Client: The target is a bacterial MobA-like NTP transferase domain-containing protein: MRIGAIILAAGEGKRLNGRIKALIQIGSVTFLDKAISLLDSPEICERIVVLGYKADEVKRALTFSNVSIAINDFWKNGMTSSLKVGTSNLSKNLDGFMVMPVDLPLLKKETLIKTLETFQKDSSKIVRPRYRKIPGHPVIFPIEFVEKIIELDDNLEPNTILKRSIDRVKYFDTDQSCVKDLDTEVELDLIL

The starting minibinder is: MPYEFDPDNPAFRAWLDEFIRRVTSGWYVFENPSGNPLDDLDDEDLRVHFEDWAEEQRRRARR

A model of the two together, with the target as the first chain:
Amino acid sequence: MRIGAIILAAGEGKRLNGRIKALIQIGSVTFLDKAISLLDSPEICERIVVLGYKADEVKRALTFSNVSIAINDFWKNGMTSSLKVGTSNLSKNLDGFMVMPVDLPLLKKETLIKTLETFQKDSSKIVRPRYRKIPGHPVIFPIEFVEKIIELDDNLEPNTILKRSIDRVKYFDTDQSCVKDLDTEVELDLIL
Amino acid sequence: MPYEFDPDNPAFRAWLDEFIRRVTSGWYVFENPSGNPLDDLDDEDLRVHFEDWAEEQRRRARR
């Protein structure tokens, strides 16, 4: 099984007083480095980091060499524009692709592994973890969804694809870490 | 109690407004015909999400 992973790290941390979200540290490890290291699995054959806000600063801070960088100059258009950049950079011989926002630094390796295992059992389905009915990340899409994402208007949210394909979404239940996005000063203070 | 699961509690109302904002954007998918996220979640699920948040506030207050 061959999966391409897309790390969404292009956003401005508006509710974080101008901090670069991807470079916020837990201990001595950035959110971005935690996401990259989480994706160290034999099924994942490529890792694309989508940058935008302060891309040069983020690029200089990277410590991993096993990733490729895609720059979204239109990151202000929102997350869909970044997702389109990431999917446009995927190689041709993939079974599916995984989407991982950078702001879930507490995400567990076991959740990543379960997402991959669930997709391997039925690669015709979109796979998502879920906590108390709230769907989370990472998300794996069958590779035919690349074209559907690229055709999205930047004004539409990523859930548009999921709404149009709701009968093809498979969930598994897991812990809160799959929905624990950290996007405010208050939430960051709680993890220290 | 400042963190009570109660529709009349001001902290609960503030939390619920933010919770709805976060779950209605980006990647969330409504599975019910109403399009209201509160119709997707029963009271037990909603209570768990509230108590997760409330426990974090209590930890912060103890520091």

Consultant: All structures and binding changes here are computed predictions, not measurements.

Client: What is the expected outcome of binder mutations Y28L, E56L and Q57L? Tyr28 lies against target Ile134 and Pro135, Glu56 pairs with target Lys180, and Gln57 grazes target Leu190.

Consultant: Probably diminished binding. Leu56 and Leu57 meet target Leu190, while Leu28 moves to target Val179 and Asp181. Losing a salt bridge and neighboring loop contacts may outweigh that packing.

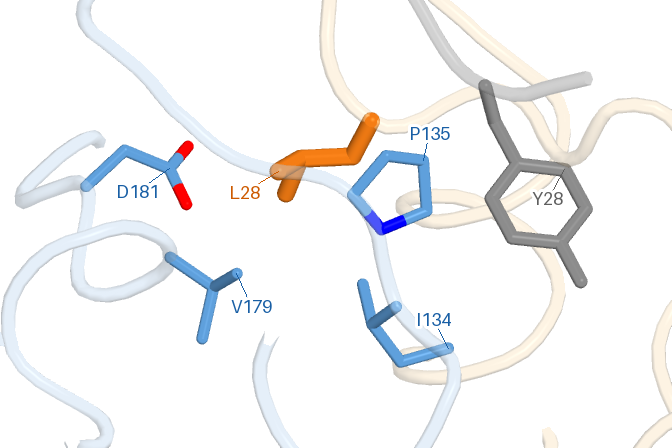
Y28L with target Ile134, Pro135, Val179 and Asp181; old side chains are gray, new ones orange and target residues blue. Dashes in these pictures mark polar contacts in a single prediction; only those that persist from model to model count as bonds in the text.

Client: Would Y28N, H49W and R63M raise or lower predicted binding? Besides Tyr28, they replace His49, against target Tyr131, Arg132 and Ile134, and Arg63, hydrogen-bonded to target Asp189's backbone.

Consultant: Lower it, most likely. Trp49 adds target Val179, but Asn28 lacks the ring's packing and Met63 loses the hydrogen bond, possibly cancelling the gain.

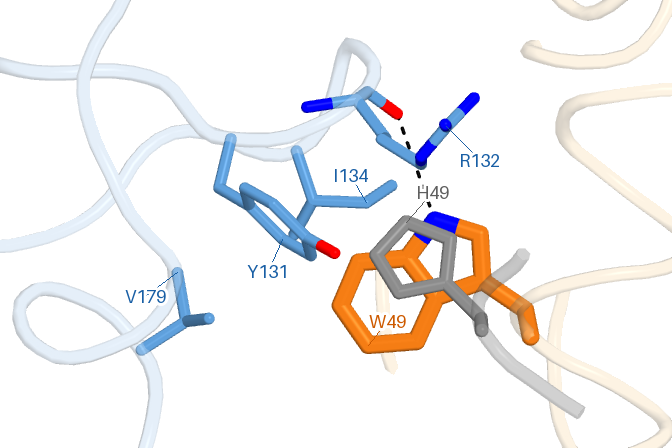
H49W with target Tyr131, Arg132, Ile134 and Val179.

Client: True or false: W27Y, Y28S and D45Q weaken predicted binding. Trp27, beside Tyr28, nestles among target Met79, Leu83 and Phe141; Asp45 pairs with target Arg132 and Lys133.

Consultant: True, greatly, and no reliable pose emerges. Shrinking both loop aromatics while neutralizing Asp45 may remove too many anchors.

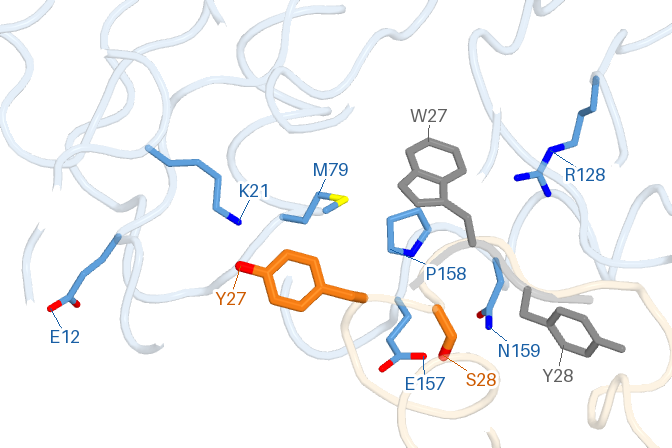
W27Y and Y28S on the earlier pose, near target Met79, Arg128 and Asn159.

Client: What is expected from F19H, R21F and R22Y in the first helix? Phe19 touches target Ile134, Arg21 sits near target Arg15, and Arg22 pairs with target Asp181, Asp183 and Glu187.

Consultant: Probably much diminished binding. His19 reaches target Val179 and Tyr22 hydrogen-bonds to target Lys21 and Asp103, but a neutral ring presumably cannot replace arginine at an acidic patch.

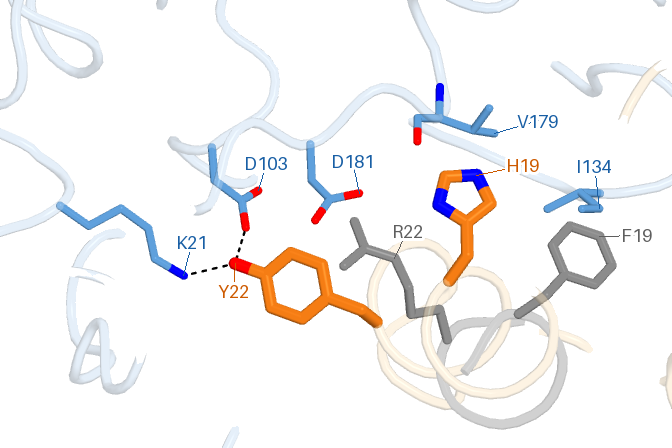
R22Y and F19H with target Lys21, Asp103, Val179 and Asp181.

Client: Would F19R, E31R and D45R raise or lower predicted binding? Alongside Phe19 and the salt-bridging Asp45, they change Glu31, which skims target Ile166 and Tyr171.

Consultant: Lower it sharply, most likely, with no trustworthy pose. Arg45 would face target Arg132 and Lys133, so repulsion is one plausible cause.

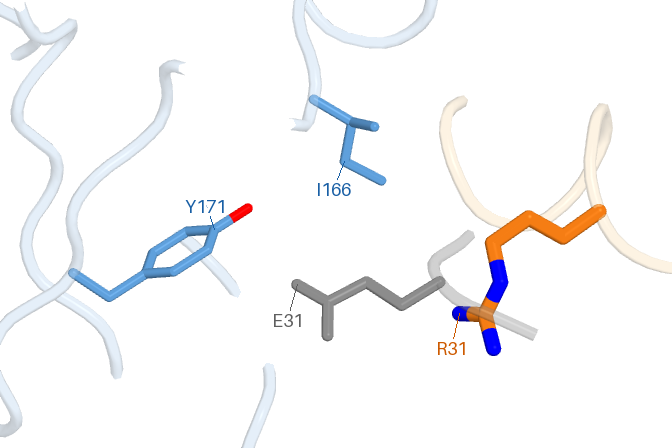
E31R on the earlier pose, near target Ile166 and Tyr171.

Client: True or false: F19K, Y28L and R60L weaken predicted binding. Phe19 and Tyr28 both touch target Ile134, and Arg60 rests on target Leu190.

Consultant: False; it is predicted to bind more tightly and becomes the working design. Lys19 forms a salt bridge with target Asp181, binder Ile20 takes over target Ile134, and Leu60 adds target Val186. Leu28 makes little contact. Better charge matching may help, though no mutation is isolated.

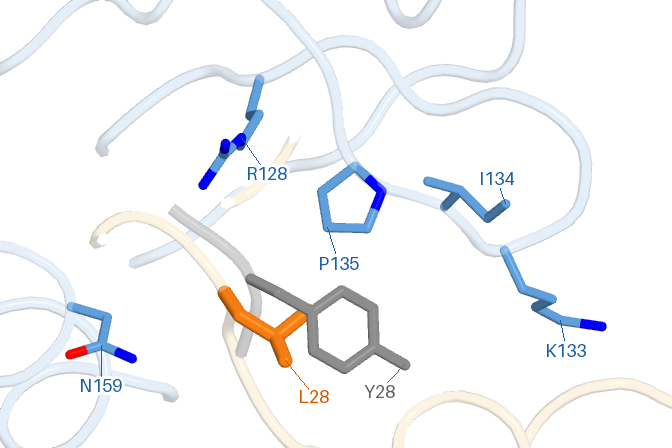
Y28L with target Arg128, Ile134, Pro135 and Asn159.

Client: What is expected from E31R, H49T and L60R? Glu31 skims target Arg130, His49 lies along target Tyr131, Arg132 and Ile134, and Leu60 covers target Val186 and Leu190.

Consultant: Probably much diminished binding, without a dependable pose. Threonine may be too short to replace His49, and Arg31 brings positive charge near a target arginine.

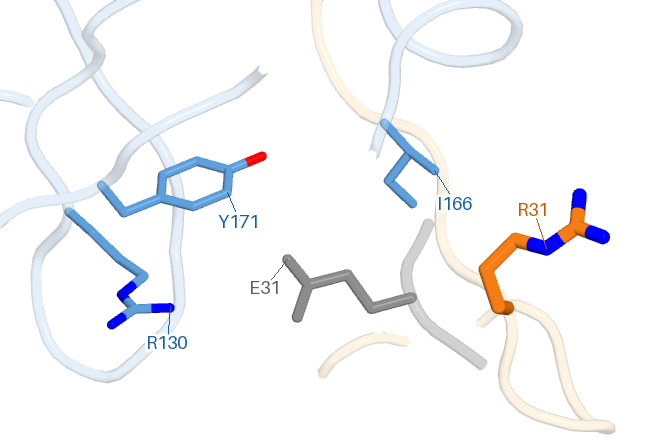
E31R with target Arg130, Ile166 and Tyr171.

Client: Would E18Q, K19E and F30Y raise or lower predicted binding? Glu18 grazes target Arg15, Lys19 pairs with target Asp181, and Phe30 leans on target Lys163.

Consultant: Lower it considerably, most likely. Gln18 and Tyr30 make no stable contact, while Glu19 faces target Asp181 and Glu187, probably turning attraction into repulsion.

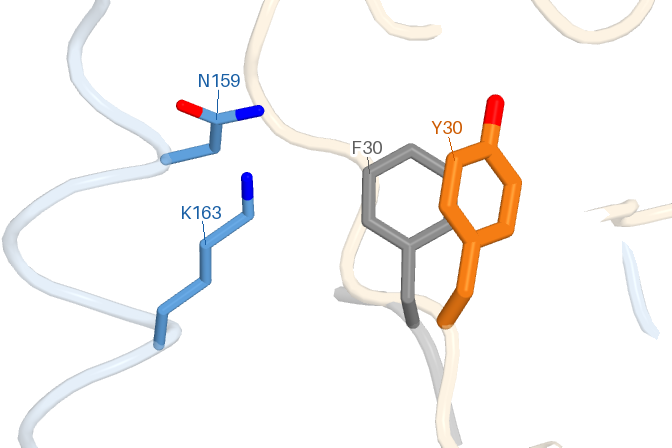
F30Y with target Asn159 and Lys163.

Client: True or false: K19F, D52E and L60R weaken predicted binding. They replace the salt-bridging Lys19, Leu60 on target Val186 and Leu190, and Asp52, hydrogen-bonded to target Tyr131 and Gln176.

Consultant: True, by a wide margin. Glu52 keeps both hydrogen bonds, but Arg60 loses target Val186, and Phe19 returns to target Ile134 in place of binder Ile20. The missing salt bridge may matter.

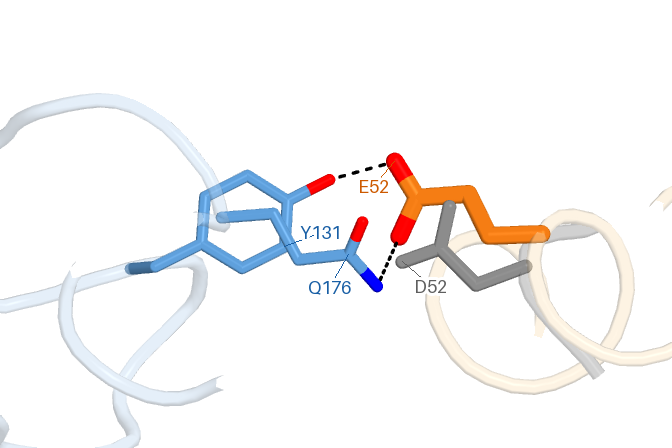
D52E with target Tyr131 and Gln176.

Client: What is expected from W27F, V29I and E44D? Trp27 fills its pocket and hydrogen-bonds to target His137; Val29 and Glu44 brush target Leu162 and Arg132, respectively.

Consultant: Probably unchanged binding, so the working design stays. Phe27 keeps most pocket contacts and Ile29 packs against target Leu162 and Ile166. Hydrophobic filling may matter more than that hydrogen bond.

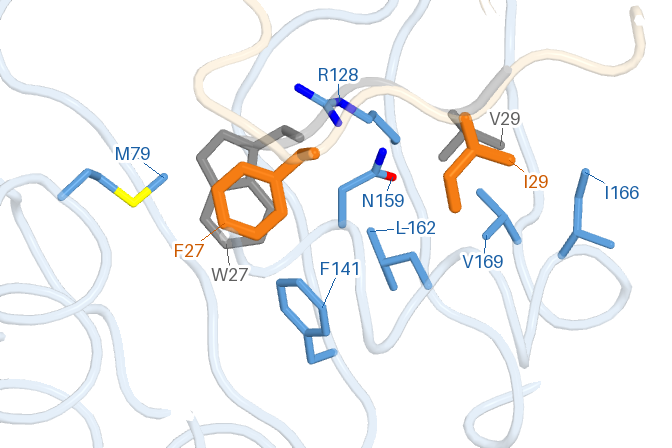
W27F and V29I with target Met79, Phe141, Leu162 and Ile166.

Client: Would L28E, L41E and D45E raise or lower predicted binding? Leu28 grazes target Arg128 and Asn159, Leu41 touches target Lys133, and Asp45 pairs with target Arg132 and Lys133.

Consultant: Neither, most likely, so none is kept. Glu28 and Glu41 lack steady contacts, and Glu45 packs without salt bridges. Binder Leu38 and Asp42 reach target Lys133, perhaps compensating.

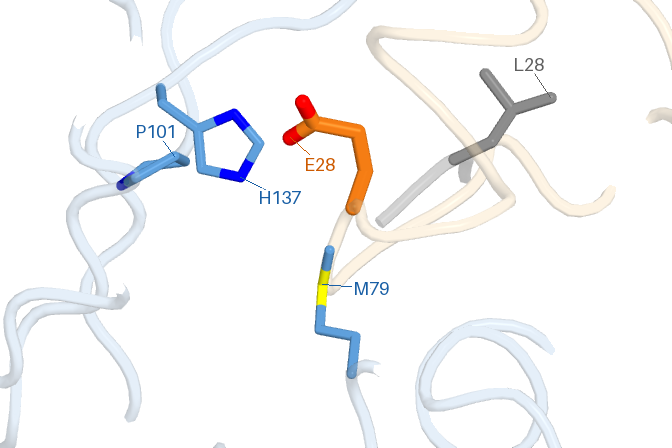
L28E with target Met79, Pro101 and His137.

Client: True or false: K19F, L28H, D52E and L60R weaken predicted binding. This repeats an earlier trio and also replaces Leu28, lightly touching target Arg128 and Asn159.

Consultant: True, it is predicted to bind less tightly. The salt bridge from position 19 disappears again. The drop is smaller than with the trio alone, which His28's faint contact with target Pro135 hardly explains.

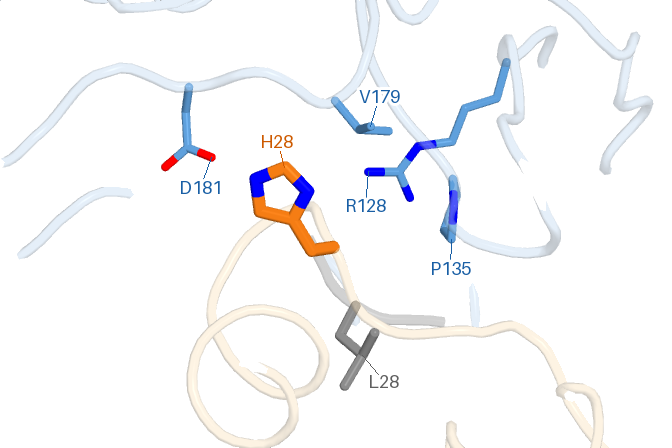
L28H with target Arg128, Pro135, Val179 and Asp181.

Client: What is expected from N9D, F30E, L41F and E56L? Asn9 has no steady contact; Phe30, Leu41 and Glu56 meet target Lys163, Lys133 and Lys180, respectively.

Consultant: Probably improved binding, making this the working design. Phe41 spans target Lys133 and Ile134, Leu56 rests on target Leu190, and Glu30 grazes target Ile166. Binder Leu28 also reaches target Ile126. Broader hydrophobic packing may be responsible, though E56L also appeared in a losing mutant.

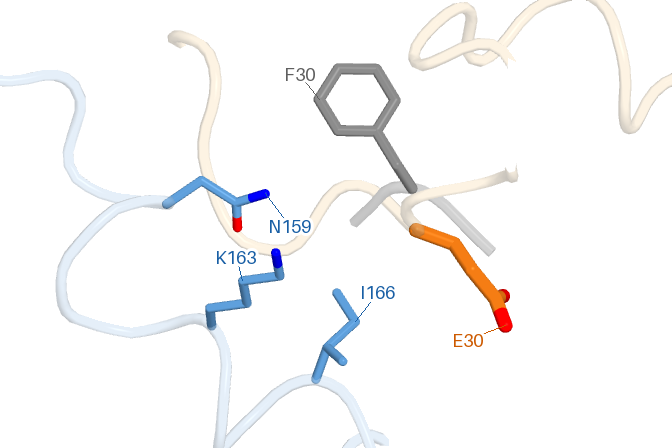
F30E with target Asn159, Lys163 and Ile166.

Client: Would E30N, E31R, D42E and D45H raise or lower predicted binding? Glu30 and Asp42 graze the target, Glu31 now pairs with target Lys163, and Asp45 with target Arg132 and Lys133.

Consultant: Lower it greatly, most likely, leaving no credible pose. Removing acids opposite basic residues is a plausible cause. Every E31R mutant has fared this way, though always with other mutations.

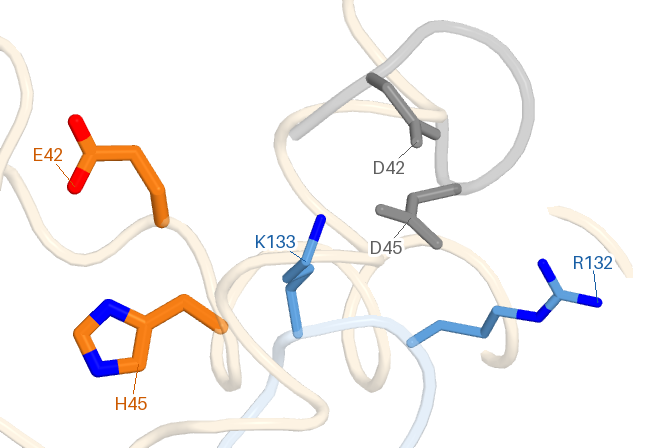
D45H and D42E on the earlier pose, near target Arg132 and Lys133.

Client: True or false: Y3P, D17R and Q57L weaken predicted binding. None of the old residues steadily touches the target.

Consultant: True. Leu57 gains target Leu190, but the pose shifts and binder Arg22 loses its bonds to target Asp181. The new packing may favor a poorer alignment.

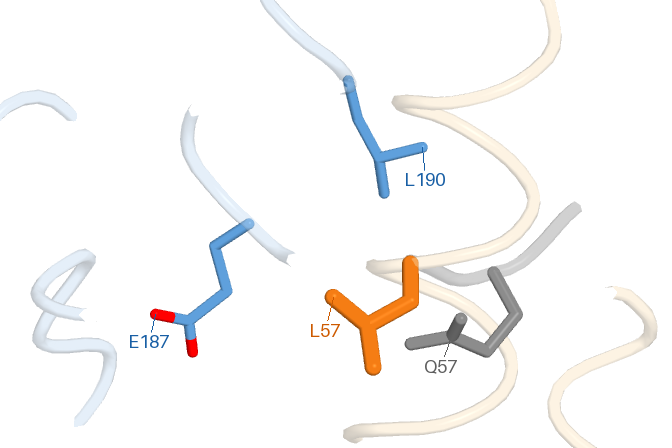
Q57L with target Glu187 and Leu190.

Client: What is expected from D17R, N36D and L60R? Asp17 and Asn36 lack steady contacts, and Leu60 rests on target Val186.

Consultant: Probably improved binding, and all three are carried forward. Arg60 keeps target Val186, while Arg17 and Asp36 form no lasting contacts. Elsewhere, Trp27 hydrogen-bonds to target Thr80 and Leu56 adds target Val186 and Glu187. The benefit may be indirect, since D17R and L60R also occurred in losing mutants.

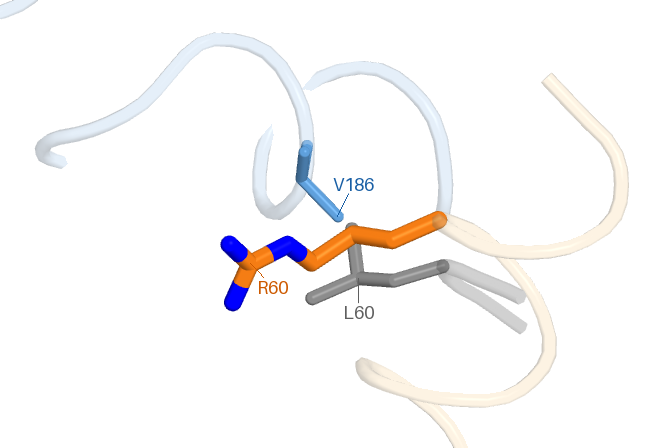
L60R with target Val186.

Client: Would P2L, R22S and V29I raise or lower predicted binding? Pro2 has no steady contact, Arg22 pairs with target Asp181, Asp183 and Glu187, and Val29's backbone hydrogen-bonds to target Asn159.

Consultant: Lower it sharply, most likely. The pose shifts, Ser22 only skims target Thr184, and binder Lys19 loses its salt bridge. V29I was tolerated in another combination, so suspicion falls on losing Arg22.

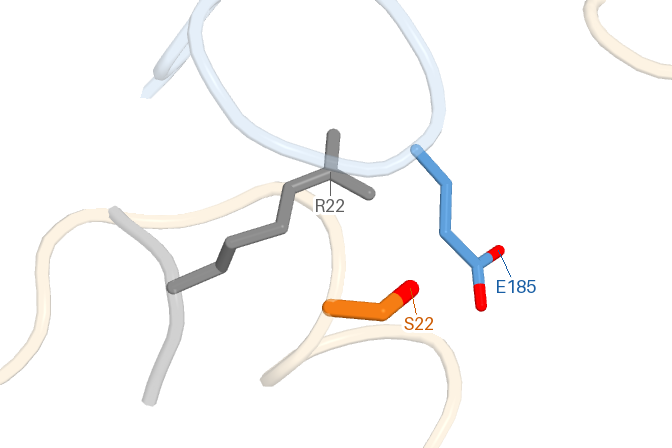
R22S with target Glu185.

Client: Which design is best overall?

Consultant: The one carrying N9D, D17R, F19K, Y28L, F30E, N36D, L41F and E56L, with position 60 back to arginine. Its interface is modelled confidently, and it is predicted to bind far better than the start: MPYEFDPDDPAFRAWLREKIRRVTSGWLVEENPSGDPLDDFDDEDLRVHFEDWAELQRRRARR

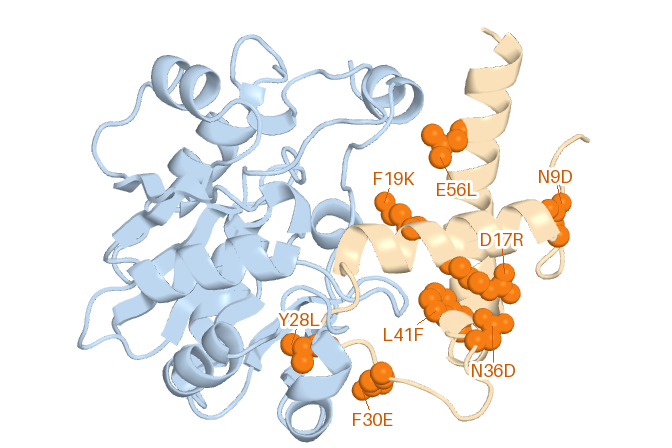
The final complex, with the target pale blue, the binder pale orange and changed side chains as orange spheres.

Client: What does this target want from a binder?

Consultant: The predictions favor positive side chains at binder positions 19 and 22, facing the acidic patch of target Asp181, Asp183 and Glu187. They favor a large hydrophobic ring at 27, in the pocket lined by target Leu83, Phe141 and Leu162, with Leu28 reaching target Ile126 and Val169.

Binder Ile20, Phe41 and His49 cover target Ile134, and Leu56 covers target Val186 and Leu190. Acids suit position 31, opposite target Lys163, and position 45, opposite target Arg132 and Lys133.

The predictions discourage an acid at 19, losing Arg22, arginine at 31 or 45, and shrinking both 27 and 28 to polar residues. Since every mutant combines several mutations, each single-position preference remains an inference.